Designing a minibinder against a charged patch of lumazine synthase

The binder covers a largely polar patch on 6,7-dimethyl-8-ribityllumazine synthase from Actinoplanes, where a stretch of helix and nearby loops present acidic and basic side chains beside a little hydrophobic surface. All structures and binding outcomes here come from computation, not experiment.

Target sequence: MAGFGDPKMETVDAAGLRLGIVGARWHSDLIDHMIERARAAAAECGVTDVVVTRVAGSVELPVVAQALARTCDAVVALGVVIKGETDHYAYVNESVTSGLTRVALDERTPVGHGVLTVHSMGQARDRAGLEDSIEDKGWQSTVAVLDAALVLRDLAKN

Starting binder sequence: NRYEEEIAFYSELIKALVELLDSVYDRIDQGEDPEENEVIADILERAIELAKFLKREVKEEMAQ

Predicted complex (target, then binder):
Amino acid sequence: MAGFGDPKMETVDAAGLRLGIVGARWHSDLIDHMIERARAAAAECGVTDVVVTRVAGSVELPVVAQALARTCDAVVALGVVIKGETDHYAYVNESVTSGLTRVALDERTPVGHGVLTVHSMGQARDRAGLEDSIEDKGWQSTVAVLDAALVLRDLAKN
Amino acid sequence: NRYEEEIAFYSELIKALVELLDSVYDRIDQGEDPEENEVIADILERAIELAKFLKREVKEEMAQ
Repeated sequence: MAGFGDPKMETVDAAGLRLGIVGARWHSDLIDHMIERARAAAAECGVTDVVVTRVAGSVELPVVAQALARTCDAVVALGVVIKGETDHYAYVNESVTSGLTRVALDERTPVGHGVLTVHSMGQARDRAGLEDSIEDKGWQSTVAVLDAALVLRDLAKN
Repeated sequence: NRYEEEIAFYSELIKALVELLDSVYDRIDQGEDPEENEVIADILERAIELAKFLKREVKEEMAQ
């Protein structure tokens, strides 16, 4: 099935977990909304302990996500990279993706990749969970990372 | 009802246009007719915005 974005997610019972959110300041109107979608996902999953931090741009997300990963049960990183805005589009996307994956494995903490890598602002808006969006990346990434944190907790009990 | 049917129509149209736009950008990234495909991508971006606008108009009429 050819689709857009992540599979459909159902909320989980993550009461008692601590969630870290790191959002880029670049394109702040959109990222503010994605943060609110991540907060809504957390609330729907019963999470009340949420820490929100901002960084200048998407390249700075991994190092700050790492700091959050050390004290949170799950982290979600939110940003937007638009091809027409940088000559280094591929480099930025690879740097962010590699960095967030490395953080998750090094810290043994789920890190959600909520960074939109797109060709246009229109594509970004379609995925940001606005009223007329076709996807809700901030929400979906947050539910996924909370679910992963619960799986890790269950595995640690054995 | 008629409003819900129109909203569903616009929602399906937007999904199809977004899928097509994604495909067009993939072709641009691969170097396939980039000048022509950039024009097509621009047209698709505009069509998506129009469809979103029309969907909002129906929702506003339904709420009255």

On the binder's first helix, V18 and E19 rest against target I134 and F4, respectively, D22 meets Q123 and R127, Y25 covers H119 and Q123, and D29 reaches K83 and H119. On its second helix, E45 meets target S120, while K52, R56 and K59 face the acidic cluster of D126, E131 and D132. Each trial mutates the parent, meaning the best binder so far.

Trial 1 changes V to A at position 18 and L to K at position 21, both on the first helix. The valine packs against target I134, and the leucine only grazes Q123. The variant scores far above the start and becomes the parent. A18 still touches I134, while K21 forms a salt bridge with target D126, a likely source of the gain, though the mutations are not separated here. Binder I14 and K15 settle against target D132 and I134, binder K52 and R56 lose their salt bridges, and binder D22 now lies near the like charge of D126.

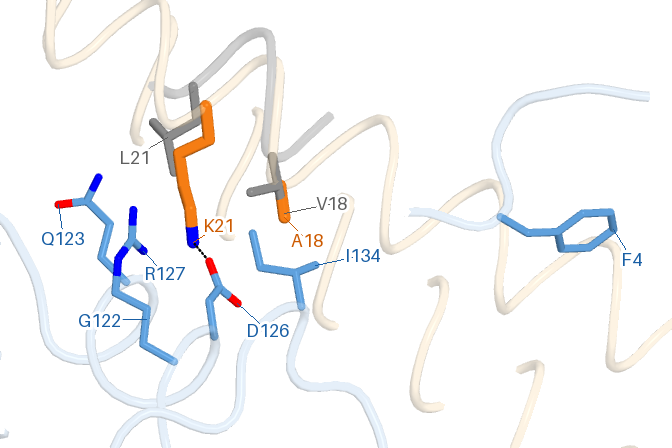
V to A at position 18 and L to K at position 21 near target Q123, D126 and I134, with old side chains gray, new ones orange and target residues blue. Each close-up shows one of several predicted models, with close polar atoms joined by dashes; some don't hold up in repeat predictions, and the text doesn't count them.

Trial 2 changes E to K at position 12 and I to V at position 28. The glutamate has no lasting target contact, and the isoleucine brushes target H119. The pair is predicted to be tolerated, scoring about level with the parent, which stays. Neither position gains or loses a contact.

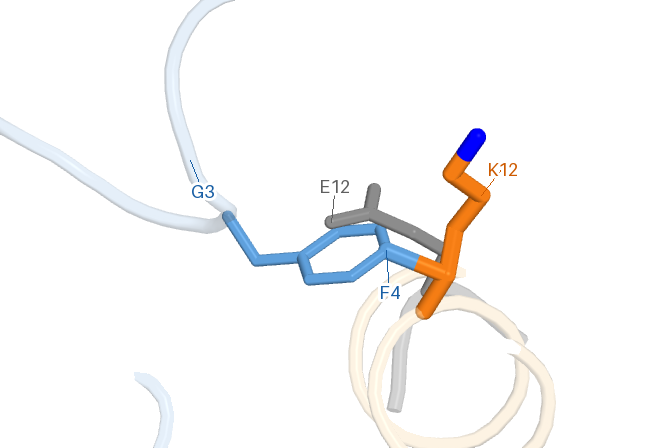
E to K at position 12, with target G3 and F4.

Trial 3 changes Y to E at position 25 and K to I at position 59. The tyrosine lies against target H119 and Q123, and the lysine pairs with E131. By the model, this variant is far less likely to bind, and it cannot be placed reliably on the target. Losing the aromatic packing, the salt bridge or both could be responsible.

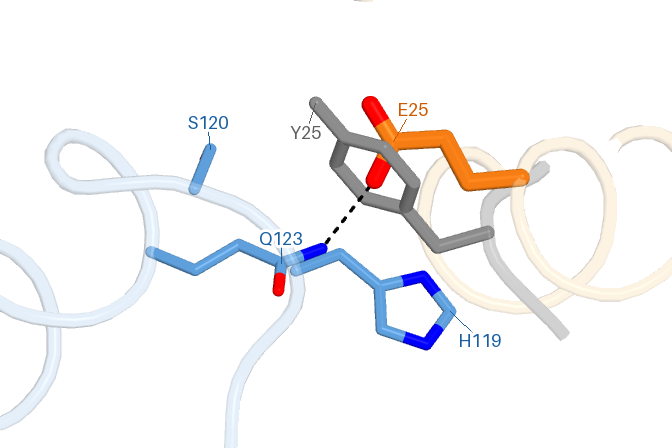
Y to E at position 25, with target H119, S120 and Q123.

Trial 4 changes I to V at position 14 and K to F at position 15, where the parent leans on target D132 and I134, respectively. The result scores far below the parent, with no trustworthy bound arrangement. Valine may be too short, or phenylalanine too bulky, but there are no contacts to check either idea against.

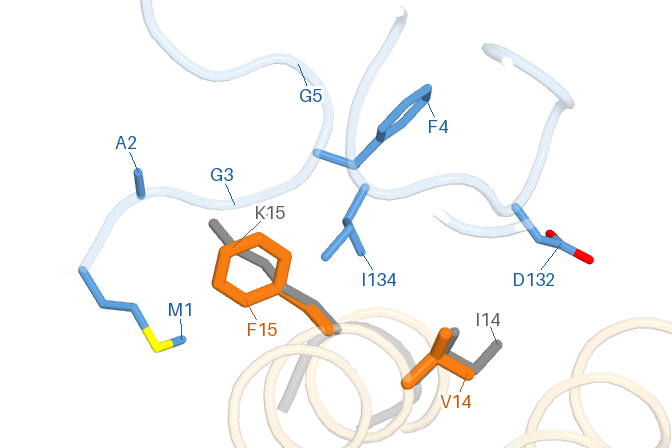
I to V at position 14 and K to F at position 15, near target F4, D132 and I134.

Trial 5 makes E to K at position 12 alone, replacing a glutamate with no steady partner on the target. The mutation is predicted to be damaging. The lysine finds no partner either, so contacts do not explain the drop. Comparison with trial 2 suggests that the valine at position 28 may have offset it there.

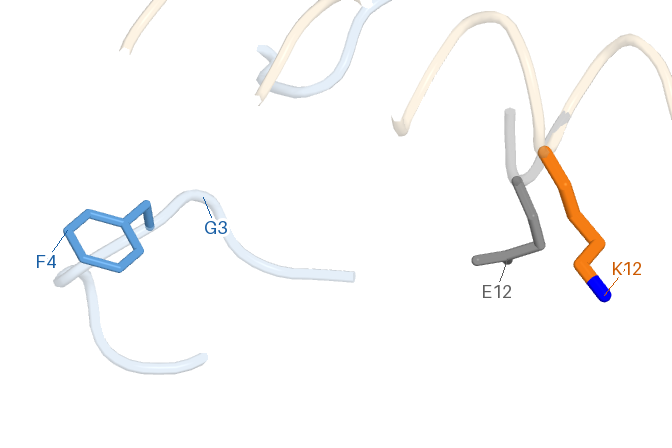
E to K at position 12 on its own, with target G3 and F4.

Trial 6 changes D to Y at position 29, late in the first helix. The aspartate forms a salt bridge with target K83 and a hydrogen bond with H119. This mutation is predicted to be severely damaging, and the binder's placement becomes uncertain. The site probably needs a compact negative group, whereas tyrosine is large and neutral.

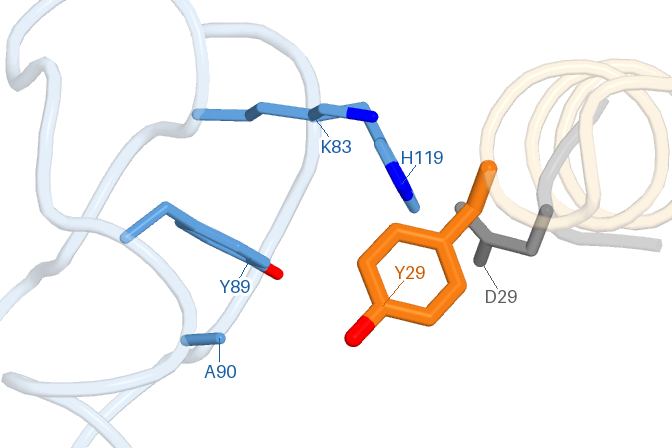
D to Y at position 29, with target K83, Y89 and H119.

Trial 7 changes E to K at position 38 and R to K at position 46, second-helix residues that make no sustained contact with the target. The variant scores above the parent, and both mutations are carried forward. Neither lysine engages the target, leaving the gain unexplained by contacts. A less negative binder might suit the acidic cluster, but that is conjecture.

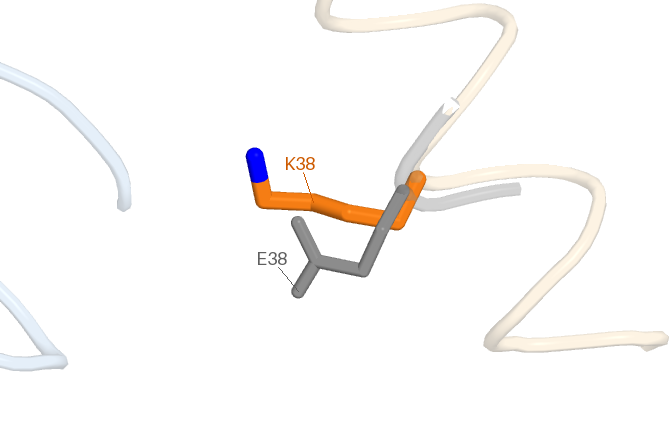
E to K at position 38, with no target residue near enough to draw.

Trial 8 changes E to Q at position 45 and K to H at position 55, both on the second helix. The glutamate hydrogen-bonds to target S120, and in this parent the lysine bridges E131 and D132. The variant scores far below the parent and yields no dependable complex. Each mutation largely removes a charge, since histidine is mostly neutral near physiological pH, and either loss could matter.

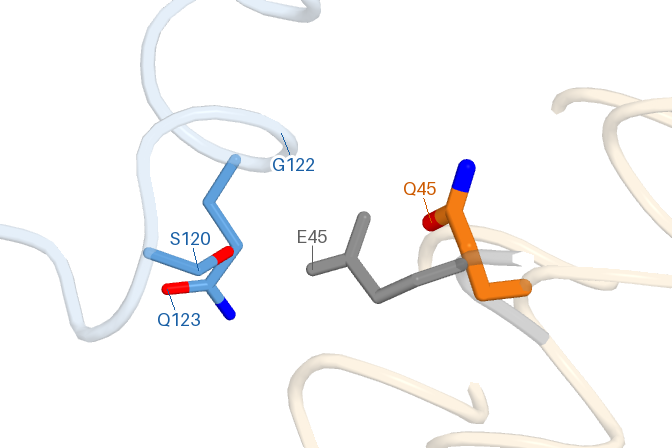
E to Q at position 45, with target S120, G122 and Q123.

Trial 9 changes K to Q at position 21, the partner of target D126. The model makes this design far less likely to bind. Glutamine merely skims target Q123, and binder I14, K15 and A18 lose their packing. Binder K52 and R56 regain their original salt bridges, evidently without making up the difference. This single mutation suggests that K21 both supplies a charge pair and seats the first helix.

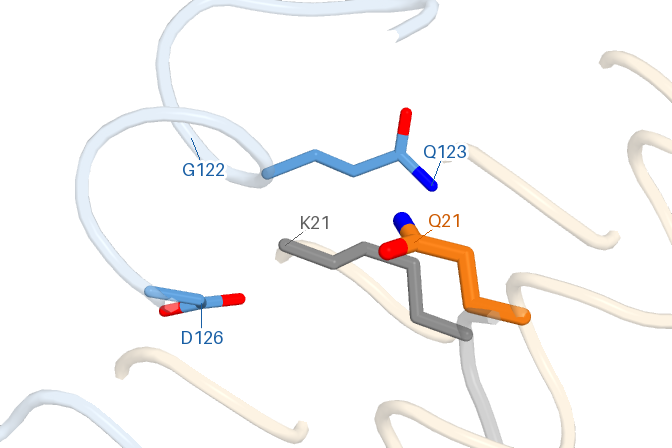
K to Q at position 21, with target G122, Q123 and D126.

Trial 10 changes I to R at position 14 and E to T at position 45. The isoleucine sits against target D132, and the glutamate bonds to S120. Together the mutations are predicted to be highly damaging, and no reliable placement emerges. Arginine might not fit despite the nearby acid, or threonine might fall short of S120. As in trial 8, the effect of losing E45 is not isolated.

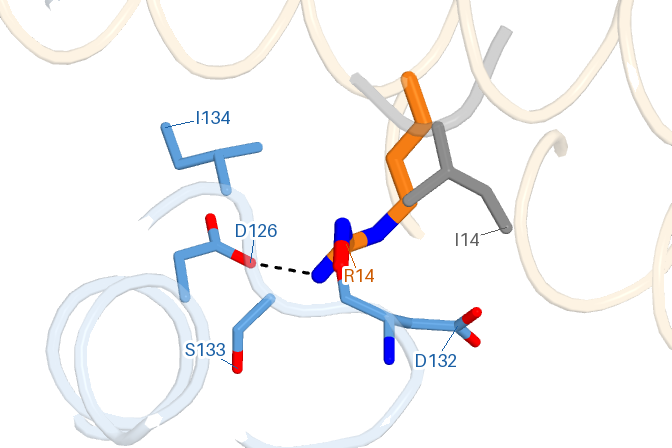
I to R at position 14, with target D126, D132 and I134.

Trial 11 changes K to Y at position 52 and E to Q at position 57. The lysine rests on target D132, while the glutamate has no stable contact. The variant scores about the same as the parent, which is kept. Tyrosine preserves the packing, and D132 also gains a hydrogen bond from binder S11 and contact with binder K15. A positive charge at position 52 seems dispensable in this parent.

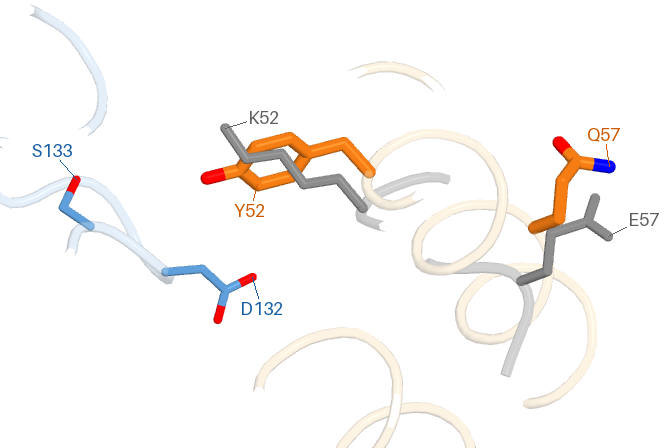
K to Y at position 52 and E to Q at position 57, with target D132 and S133.

Trial 12 changes A to I at position 18, where alanine touches target I134. The mutation is predicted to be strongly advantageous, and this design becomes the parent. Isoleucine packs against both D126 and I134, although binder K15 loses its hold on I134. The larger hydrophobic side chain probably fills space that alanine leaves open, which also suggests that shrinking this residue was not what helped in trial 1.

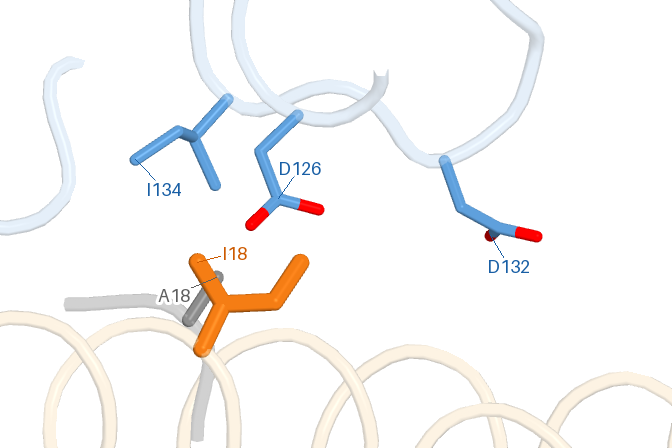
A to I at position 18, with target D126, D132 and I134.

Trial 13 changes I to V at position 18 and K to Q at position 21. Both old residues contact target D126, and the isoleucine also meets I134. The variant scores far below the parent. Valine keeps only I134, glutamine hardly reaches Q123, and the binder shifts, losing its I14 packing and E45 hydrogen bond as K52 and R56 recover their salt bridges. Given trial 9, losing K21 could suffice, so valine's share is unclear.

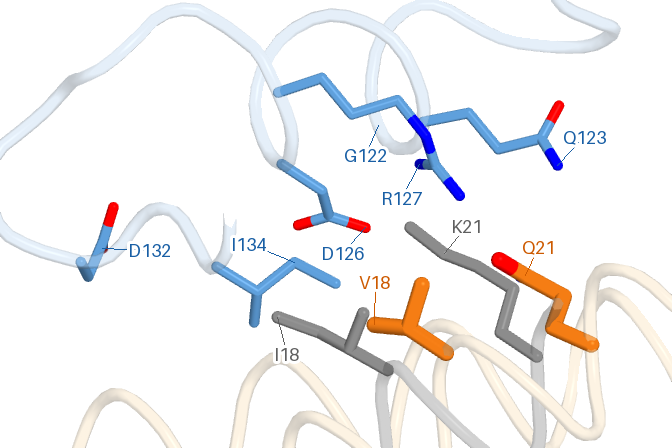
I to V at position 18 and K to Q at position 21, with target Q123, D126 and I134.

Trial 14 changes E to I at position 19 and K to F at position 52. In this parent, the glutamate lightly touches target A2, and the lysine grazes D126 and D132. The variant is less likely to bind, by the model. I19 now packs against target F4, and F52 against D132. Added contact thus need not help, perhaps because these hydrophobic groups remain in polar surroundings.

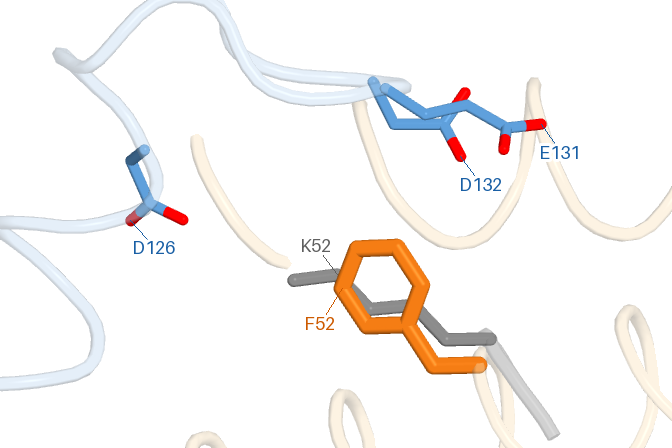
K to F at position 52, with target D126, E131 and D132.

Trial 15 changes K to T at position 15 and K to Y at position 55. Binder K15 now has no persistent contact, whereas K55 pairs with target E131 and D132. The combination is predicted to be very damaging. Threonine brushes target F4 and I134, and tyrosine lies against F4 and D132. Binder K52 engages D126 and D132, while I14 loses its packing. Aromatic contact seems a poor substitute for the salt bridges of K55.

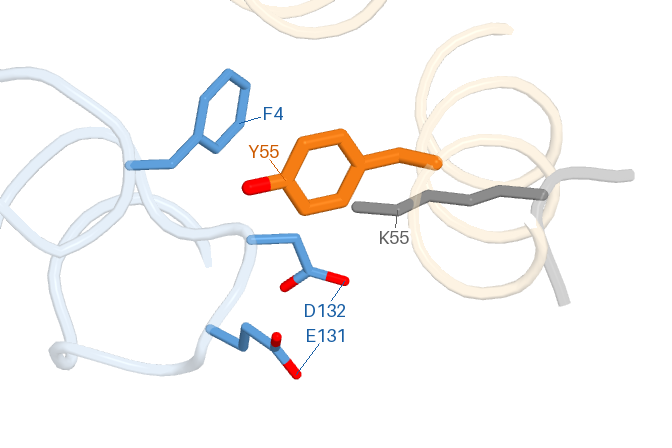
K to Y at position 55, with target F4, E131 and D132.

Trial 16 changes K to N at position 15 and K to H at position 55, again replacing the unengaged lysine and the one bridging target E131 and D132. The design scores far below the parent. Asparagine just reaches target I134, histidine hydrogen-bonds to D132, and binder K52 again engages D126 and D132. Lost charge at position 55 fits this result and trials 8 and 15, though that position never changes alone.

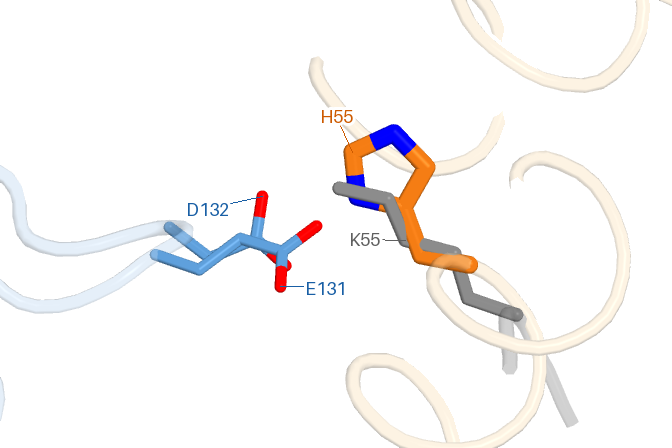
K to H at position 55, with target E131 and D132.

The best design overall comes from trial 12. It scores far above the start and has a confidently predicted interface. Its net mutations are V to I at position 18, L to K at position 21, E to K at position 38 and R to K at position 46.

Final binder sequence: NRYEEEIAFYSELIKALIELKDSVYDRIDQGEDPEENKVIADILEKAIELAKFLKREVKEEMAQ

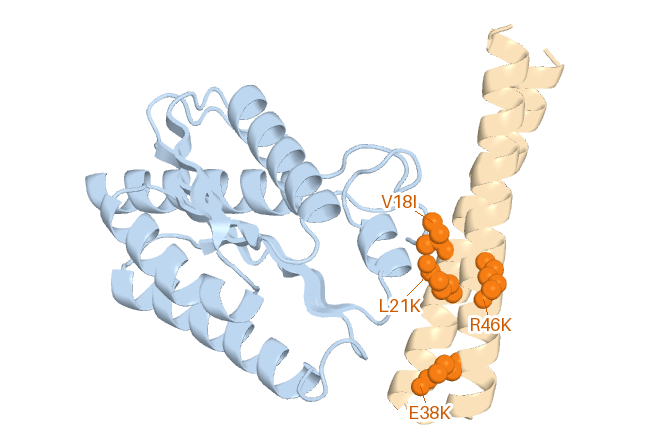
The final complex, with the target pale blue, the binder pale orange and side chains that differ from the start as orange spheres.

Against this target, the predictions favor matched charges around a small packed center. The clearest preferences are lysine at binder position 21 for target D126, isoleucine over alanine at position 18 against D126 and I134, and aspartate at position 29 for K83 and H119. Paired mutations give less direct support for keeping binder I14 and Y25 for packing, E45 for target S120, and K55 and K59 for the acidic loop, along with the lysines at positions 38 and 46. Binder D22 bonds to target Q123 and R127 but is untested. The predictions disfavor neutralizing the binder's salt-bridging residues or trading them for bulky hydrophobic ones, even when new contacts appear in return.